User: An arginine sits on a helix beside a run of nonpolar residues in my target, the DUF4188 domain-containing protein from Alphaproteobacteria. How does this 63-residue minibinder meet that site?

Target: MSRTSQPVTVDLTGFPDLTVVYLGMKVTKIRGVATLLGLGRPLRALGQNRPDGLLHQDLFLWRIDHVGIRQYWRDFDALECFTRSAPHSIWWREFSAAPRGTGFWHETYRKAGGMEGIYLHMPEPGGFASFAPHISRAGLHATARRRSDASLRPTDPRSPS

Starting design: SAEEDREELMEATVRLAAYATLVLFYAADPGVSPRKLRRAERQYRRALRRVLRIQRRRARRNS

Modelled complex:
């Protein structure tokens, strides 16, 4: 039976804190080609040695020089555990120090609430950064959890728009 | 398995994007040697063939 003959939906009640991560790497200089090329093997290894809570991941292309990955995590705690563990924590530190001809971004969406984004070495704004005020990665915005929680705070009436 | 093929396809697709980007950089550079451009084009074509082989294998598995 063809999918086009019957619409389907999904039951997500088993995933009260379903967490979606949308991330990308953009080549900004020719040396970034090598950086992008090096993404493929770790990505494949992630699927072969699936971390606890990683439900699914997809690859997509914004443009030929801008690769995106979308990940579905059972909950935010599982994602956070993964990102704080080696080898991801080591990769993140090294990339933050030396992007090697690339830009990188991710945005996290939680079914339970809260949203966050981070943008490093991107040549122009995208996603939330295209319309939302930019804030330093410090204090209440230092980690993905803090940023997601901060997004749920009431708007300060004295803050500029 | 179908999951292993999908994961292999993701890696192969990243490689294809990387080599296509290299070709675009070299093609836009008037100073690049023809040998460098031809090598990049060969790598691009190799990456494309791998993606196509994986896609054909997946199609047979799903039929």
């Amino acid at each position: 039976m063809s999918r086009t003959s019957q619409p389907v939906t999904v039951d997500l009640t088993g995933f009260p804190d379903l967490t979606v991560v949308y991330l990308g790497m953009k080549v900004t200089k020719i040396r970034g080609v090598a950086t992008l090329l090096g993404l493929g093997r770790p990505l494949r290894a992630l699927g072969q040695n699936r971390p606890d809570g990683l439900l699914h991941q997809d690859l997509f292309l914004w443009r030929i020089d801008h690769v995106g990955i979308r990940q579905y995590w059972r909950d935010f705690d599982a994602l956070e555990c993964f990102t704080r563990s080696a080898p991801h924590s080591i990769w993140w530190r090294e990339f933050s120090a030396a992007p090697r001809g690339t830009g990188f971004w991710h945005e996290t969406y939680r079914k339970a609430g809260g949203m966050e984004g981070i943008y490093l070495h991107m040549p122009e704004p995208g996603g939330f950064a295209s319309f939302a005020p930019h804030i330093s990665r410090a204090g209440l915005h230092a980690t993905a959890r803090r940023r997601s929680d901060a997004s749920l705070r009431p708007t300060d009436p004295r803050s500029p728009s | 398995s179908a999951e292993e093929d999908r994961e292999e396809l993701m890696e192969a697709t990243v490689r294809l994007a990387a080599y296509a980007t290299l070709v675009l950089f070299y093609a836009a550079d008037p100073g690049v040697s023809p040998r460098k451009l031809r090598r990049a084009e060969r790598q691009y074509r190799r990456a494309l063939r791998r993606v196509l082989r994986i896609q054909r294998r997946r199609a047979r598995r799903n039929s």

Advisor: That arginine is R44, and E11 on the binder's first helix forms a salt bridge with it. Further along, binder V14, A18, L22 and F25 lie against a nonpolar stretch that includes target I30, V33, L36 and L37. All structures here are models, and the binding effects are predicted from them, not measured.

User: What does E7R do in the binder?

Advisor: It is predicted to weaken binding. E7 rests against target G47, whereas the mutant has no reliable pose. Repulsion from nearby target R44 and R50 is a plausible cause.

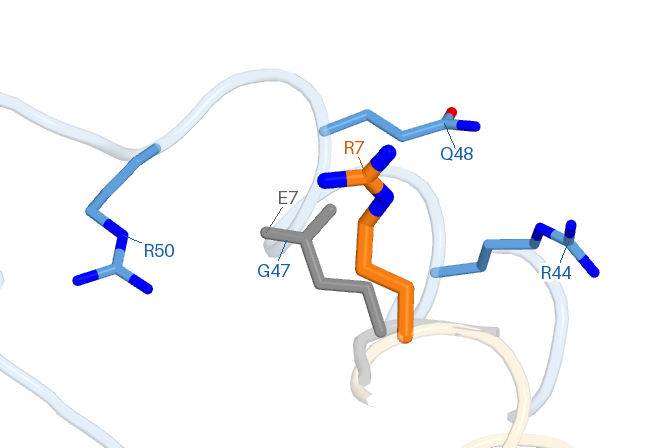
E7R, with the old side chain gray, the new one orange, and target R44, G47, Q48 and R50 blue. Here and below, any dashes link polar atoms that lie close in one sampled model; the description keeps to bonds found in a majority of the models.

User: And E11Y?

Advisor: Predicted binding is weaker. Besides its salt bridge, E11 lies against target G40 and R41. The mutant's placement is uncertain, but tyrosine has no negative charge to offer these arginines.

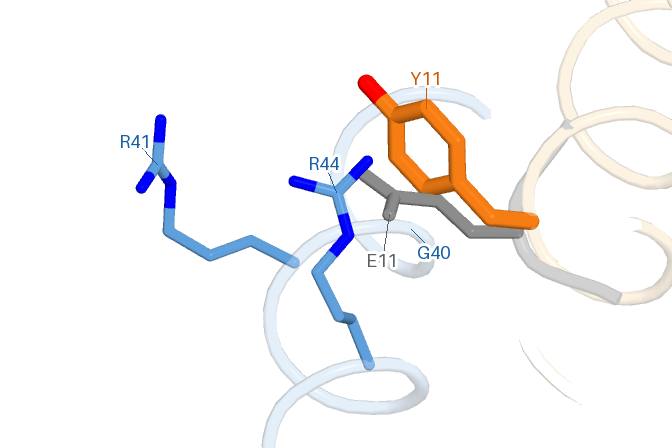
E11Y beside target G40, R41 and R44.

User: What about a small residue there, E11S?

Advisor: This also underperforms in silico, with no dependable pose. Since a large and a small neutral residue both fall short, the missing salt bridge is a likelier cause than bulk.

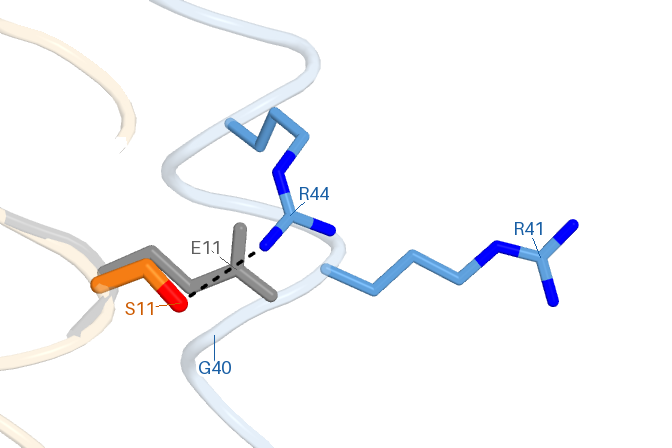
E11S with target G40, R41 and R44.

User: How does R15N fare?

Advisor: Predicted binding is much stronger, and this becomes the working design. Both arginine and asparagine touch target L37, so the contacts don't explain the gain. Shedding a positive charge near a helix bearing target R41 and R44 may help.

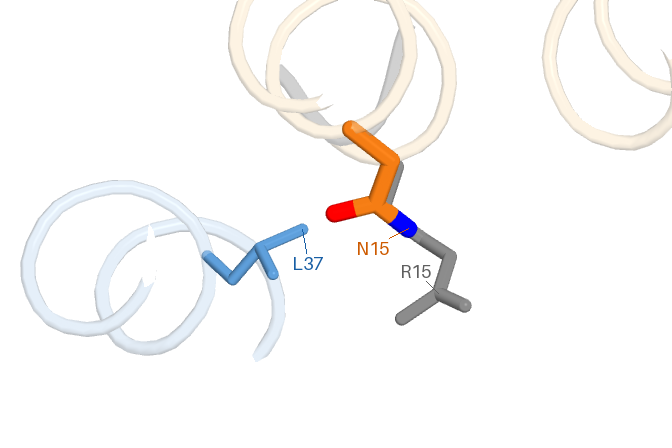
R15N next to target L37.

User: What happens with E7D/V14A?

Advisor: The pair is predicted to bind worse than the working design. D7 still meets target G47 and Q48, but A14 only grazes target L36, G40 and L59, where valine sits snugly. Binder L24 does gain a contact with target I64. Lost nonpolar packing at position 14 is the likely cost, though neither mutation appears alone.

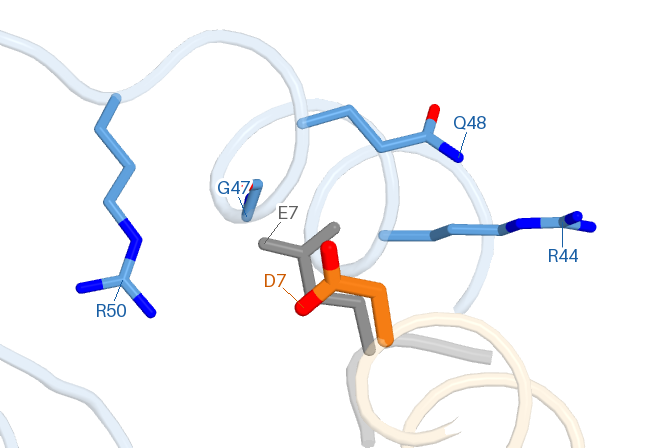
E7D near target R44, G47, Q48 and R50.

User: And A18E?

Advisor: It is predicted to be very harmful. A18 nestles against target L36 and L37, and the mutant cannot be placed with confidence. Glutamate probably brings both bulk and an unpaired charge into a tight, greasy spot.

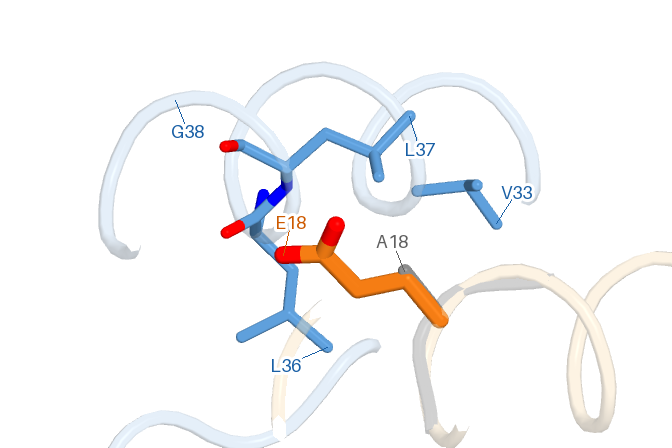
A18E laid onto the earlier design's pose, with target V33, L36, L37 and G38.

User: What does F25R do?

Advisor: Predicted binding is far weaker. The phenylalanine ring covers target V27, K29 and I30, while the arginine mutant finds no convincing pose. A flexible, charged side chain presumably replaces that broad nonpolar face poorly, especially beside a lysine.

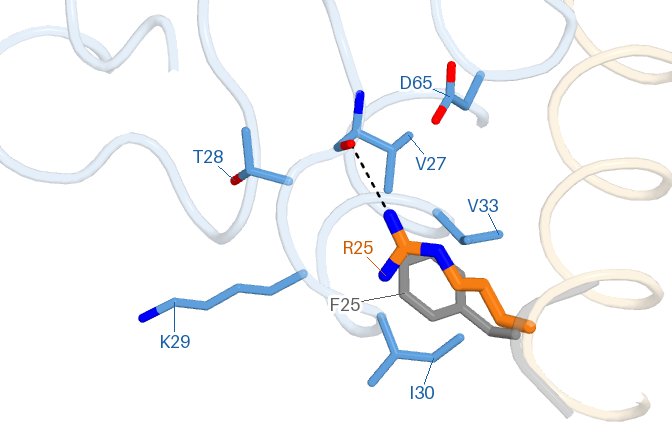
F25R among target V27, T28, K29, I30, V33 and D65.

User: How about E11D?

Advisor: It underperforms badly in silico. E11 touches target G40 and bridges to R44, but the mutant's pose is unresolved. Aspartate keeps the charge and is one carbon shorter, which suggests that reach matters too.

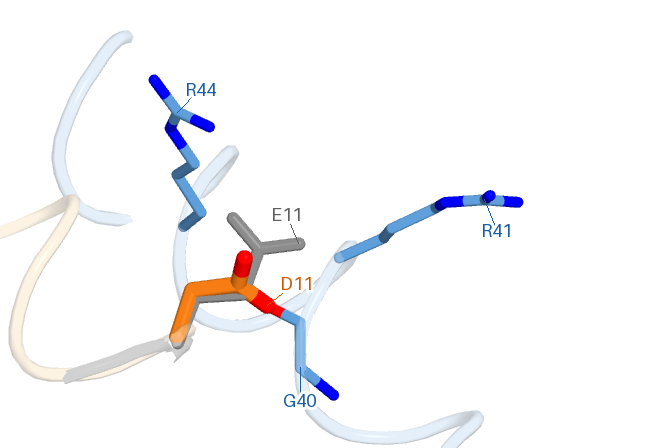
E11D alongside target G40, R41 and R44.

User: And E8L/M10V?

Advisor: Together they are predicted to be harmless but no better, so neither is kept. L8 leans on target R44 as E8 does, while V10 touches target L43 in place of methionine's Q57 and L59. A close approach between binder R50 and target R44, both positive, also disappears. These shifts may balance out.

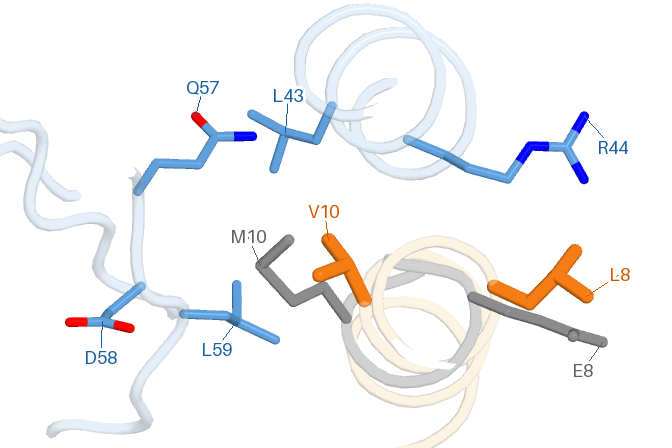
E8L/M10V with target L43, R44, Q57, D58 and L59.

User: What about E8R/L22N?

Advisor: This mutant is predicted to bind far worse, and its pose is unreliable. R8 would put a positive charge where E8 touches target R44, and N22 a polar amide where leucine meets target I30 and V33. Either or both could be responsible.

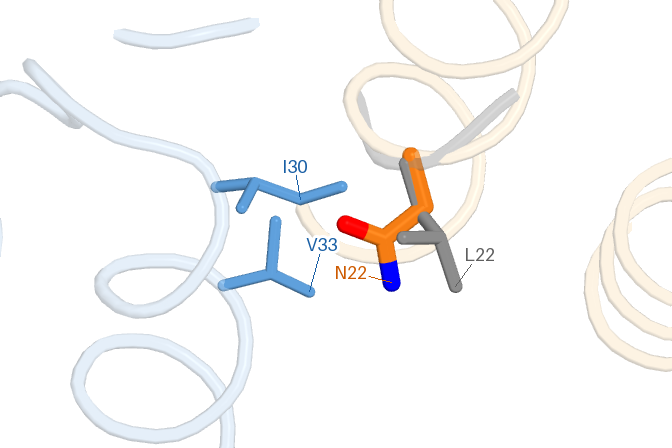
L22N laid onto the earlier design's pose, with target I30 and V33.

User: How does E7Y/A20F compare?

Advisor: Predicted binding is about the same, so the working design still carries only R15N. Y7 spreads over target R44, L46, G47 and Q57, where E7 meets G47 and Q48. F20 touches target I64, as alanine does. Binder E8 gains a salt bridge to target R44, and binder A17 a contact with I64, yet the added contacts bring no net benefit.

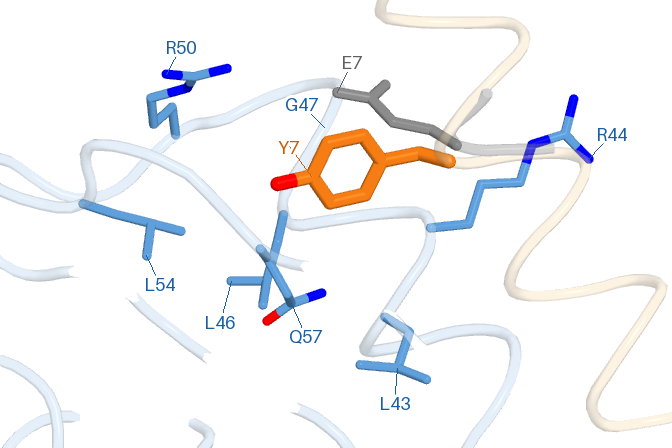
E7Y amid target L43, R44, L46, G47, R50, L54 and Q57.

User: What does M10R do?

Advisor: It is predicted to weaken binding sharply. M10 lies on target strand residues Q57 and L59, and no trustworthy pose emerges with arginine. Since valine is tolerated alongside E8L, this position seems to prefer a nonpolar side chain.

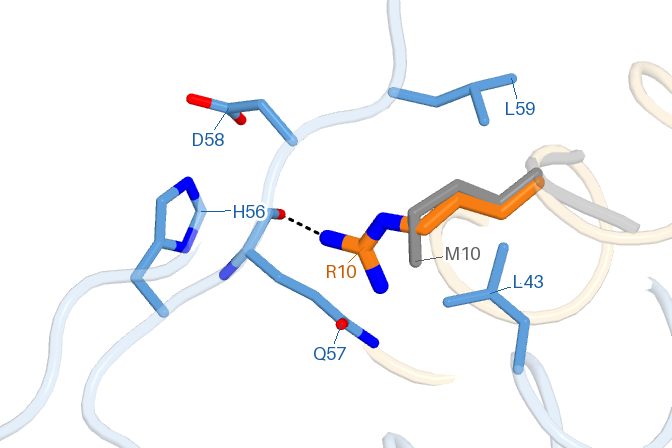
M10R by target L43, H56, Q57, D58 and L59.

User: And A18L?

Advisor: Predicted binding is much weaker, with no settled pose. Leucine suits the chemistry of alanine's partners, target L36 and L37, yet fares poorly like glutamate. Lack of room would explain both.

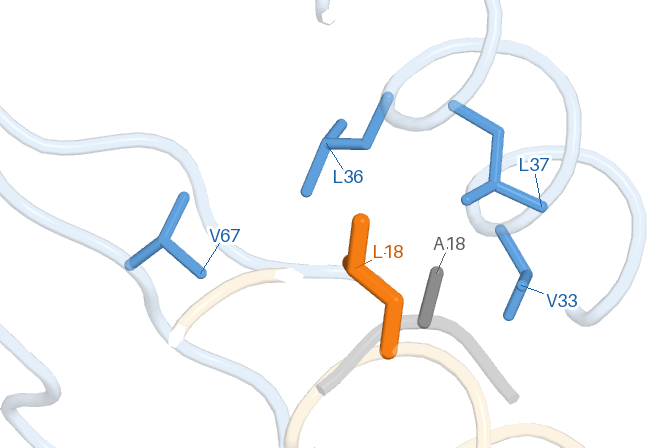
A18L facing target V33, L36, L37 and V67.

User: What about E7Y alone?

Advisor: It outperforms the working design in silico and is carried forward with R15N. The ring again trades glutamate's contacts for target R44, L46, G47 and Q57, and binder T13 picks up target L61. Glycine has no side chain, so G47 may leave a shelf for the ring. The comparison suggests that A20F cancels this benefit in the double mutant.

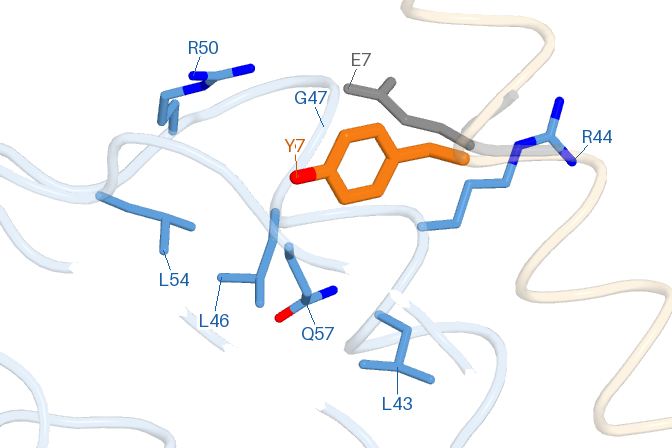
E7Y with target L43, R44, L46, G47, R50, L54 and Q57.

User: How does E8V fare?

Advisor: Predicted binding is essentially unchanged, and E8 stays. In the working design it forms a salt bridge with target R44, which valine hardly reaches. That bridge appears dispensable, perhaps because binder E11 already pairs with the same arginine.

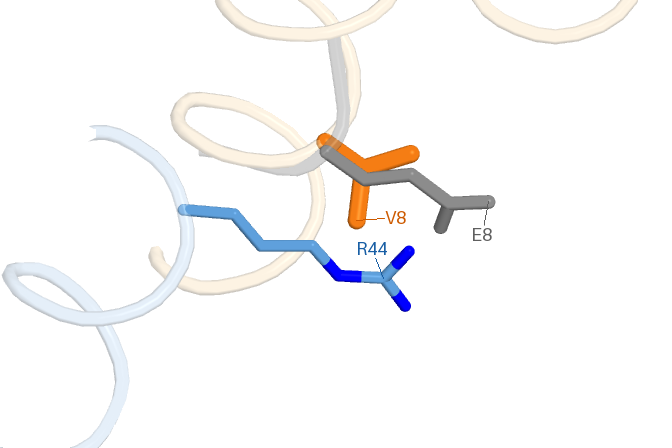
E8V beside target R44.

User: And E11D, now that Y7 is present?

Advisor: Again it is predicted to be very harmful. D11 still touches target G40 and R44, but the salt bridge is gone. Binder Y7 and E8 also lose their packing against R44, and binder R58 its salt bridge to target E124. Glutamate's length may hold R44 where neighboring binder residues can use it.

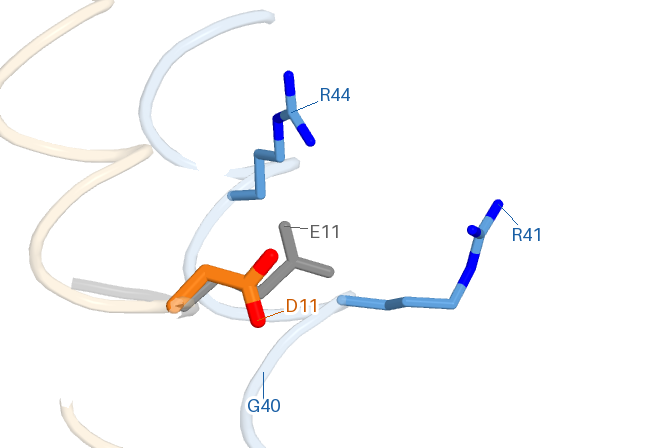
E11D near target G40, R41 and R44.

User: What happens with Y7T/A18V?

Advisor: The mutant is predicted to bind much worse and has no clear placement. Threonine gives up the ring lying over target G47, and valine adds a branch where alanine fits against target L36 and L37. Both plausibly hurt, but their shares cannot be separated.

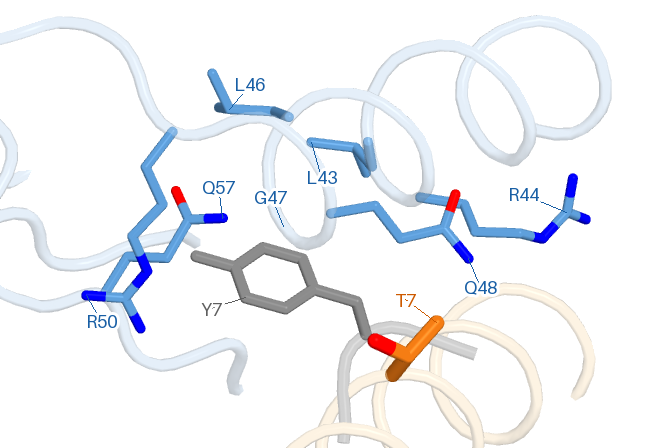
Y7T among target L43, R44, L46, G47, Q48, R50 and Q57.

User: And A17S/L24N?

Advisor: The pair is predicted to strengthen binding and joins the working design. A17 only brushes target L36, L61, I64 and V67, whereas S17 hydrogen-bonds to the backbone of I64 in a target loop. Position 24 skims I64 with either side chain. The new hydrogen bond is an appealing explanation, but no mutant isolates it.

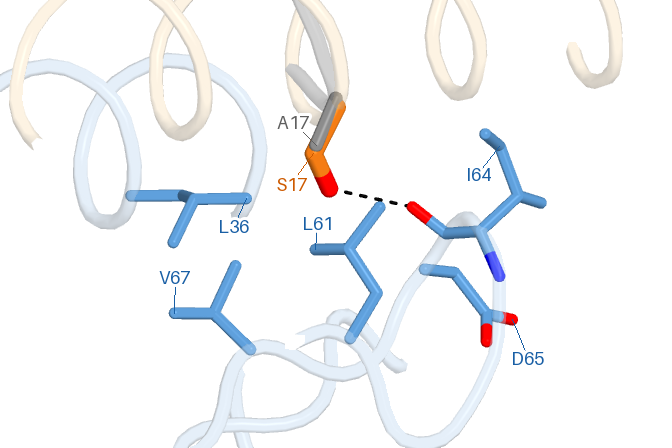
A17S with target L36, L61, I64, D65 and V67.

User: Which design comes out best overall?

Advisor: The one carrying E7Y/R15N/A17S/L24N. It is predicted to bind far better than the start, with a confidently modelled interface.

Final design: SAEEDRYELMEATVNLSAYATLVNFYAADPGVSPRKLRRAERQYRRALRRVLRIQRRRARRNS

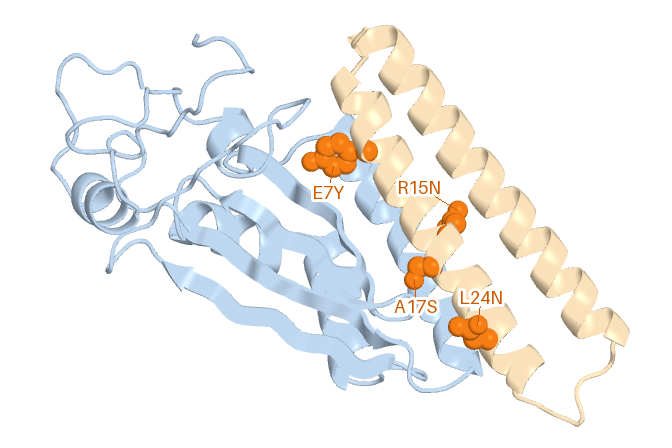
The final complex, with the target pale blue, the binder pale orange and the side chains changed from the start as orange spheres.

User: So what does this target want from a binder?

Advisor: The predictions favor a helix with glutamate at position 11, long enough to pair with target R44, and tyrosine at 7, lying over target G47. They favor nonpolar side chains at 10 and 25, with alanine at 18 against target L36 and L37. Binder V14 and L22 also look worth keeping, though that evidence comes from double mutants. Asparagine is preferred to arginine at 15, and serine at 17, bonding to the target's loop backbone, is favored together with asparagine at 24. Position 8 can do without its charge.

They disfavor arginine at 7, 10 or 25, a shorter or neutral residue at 11, and larger side chains at 18. Phenylalanine at 20 is probably best avoided too.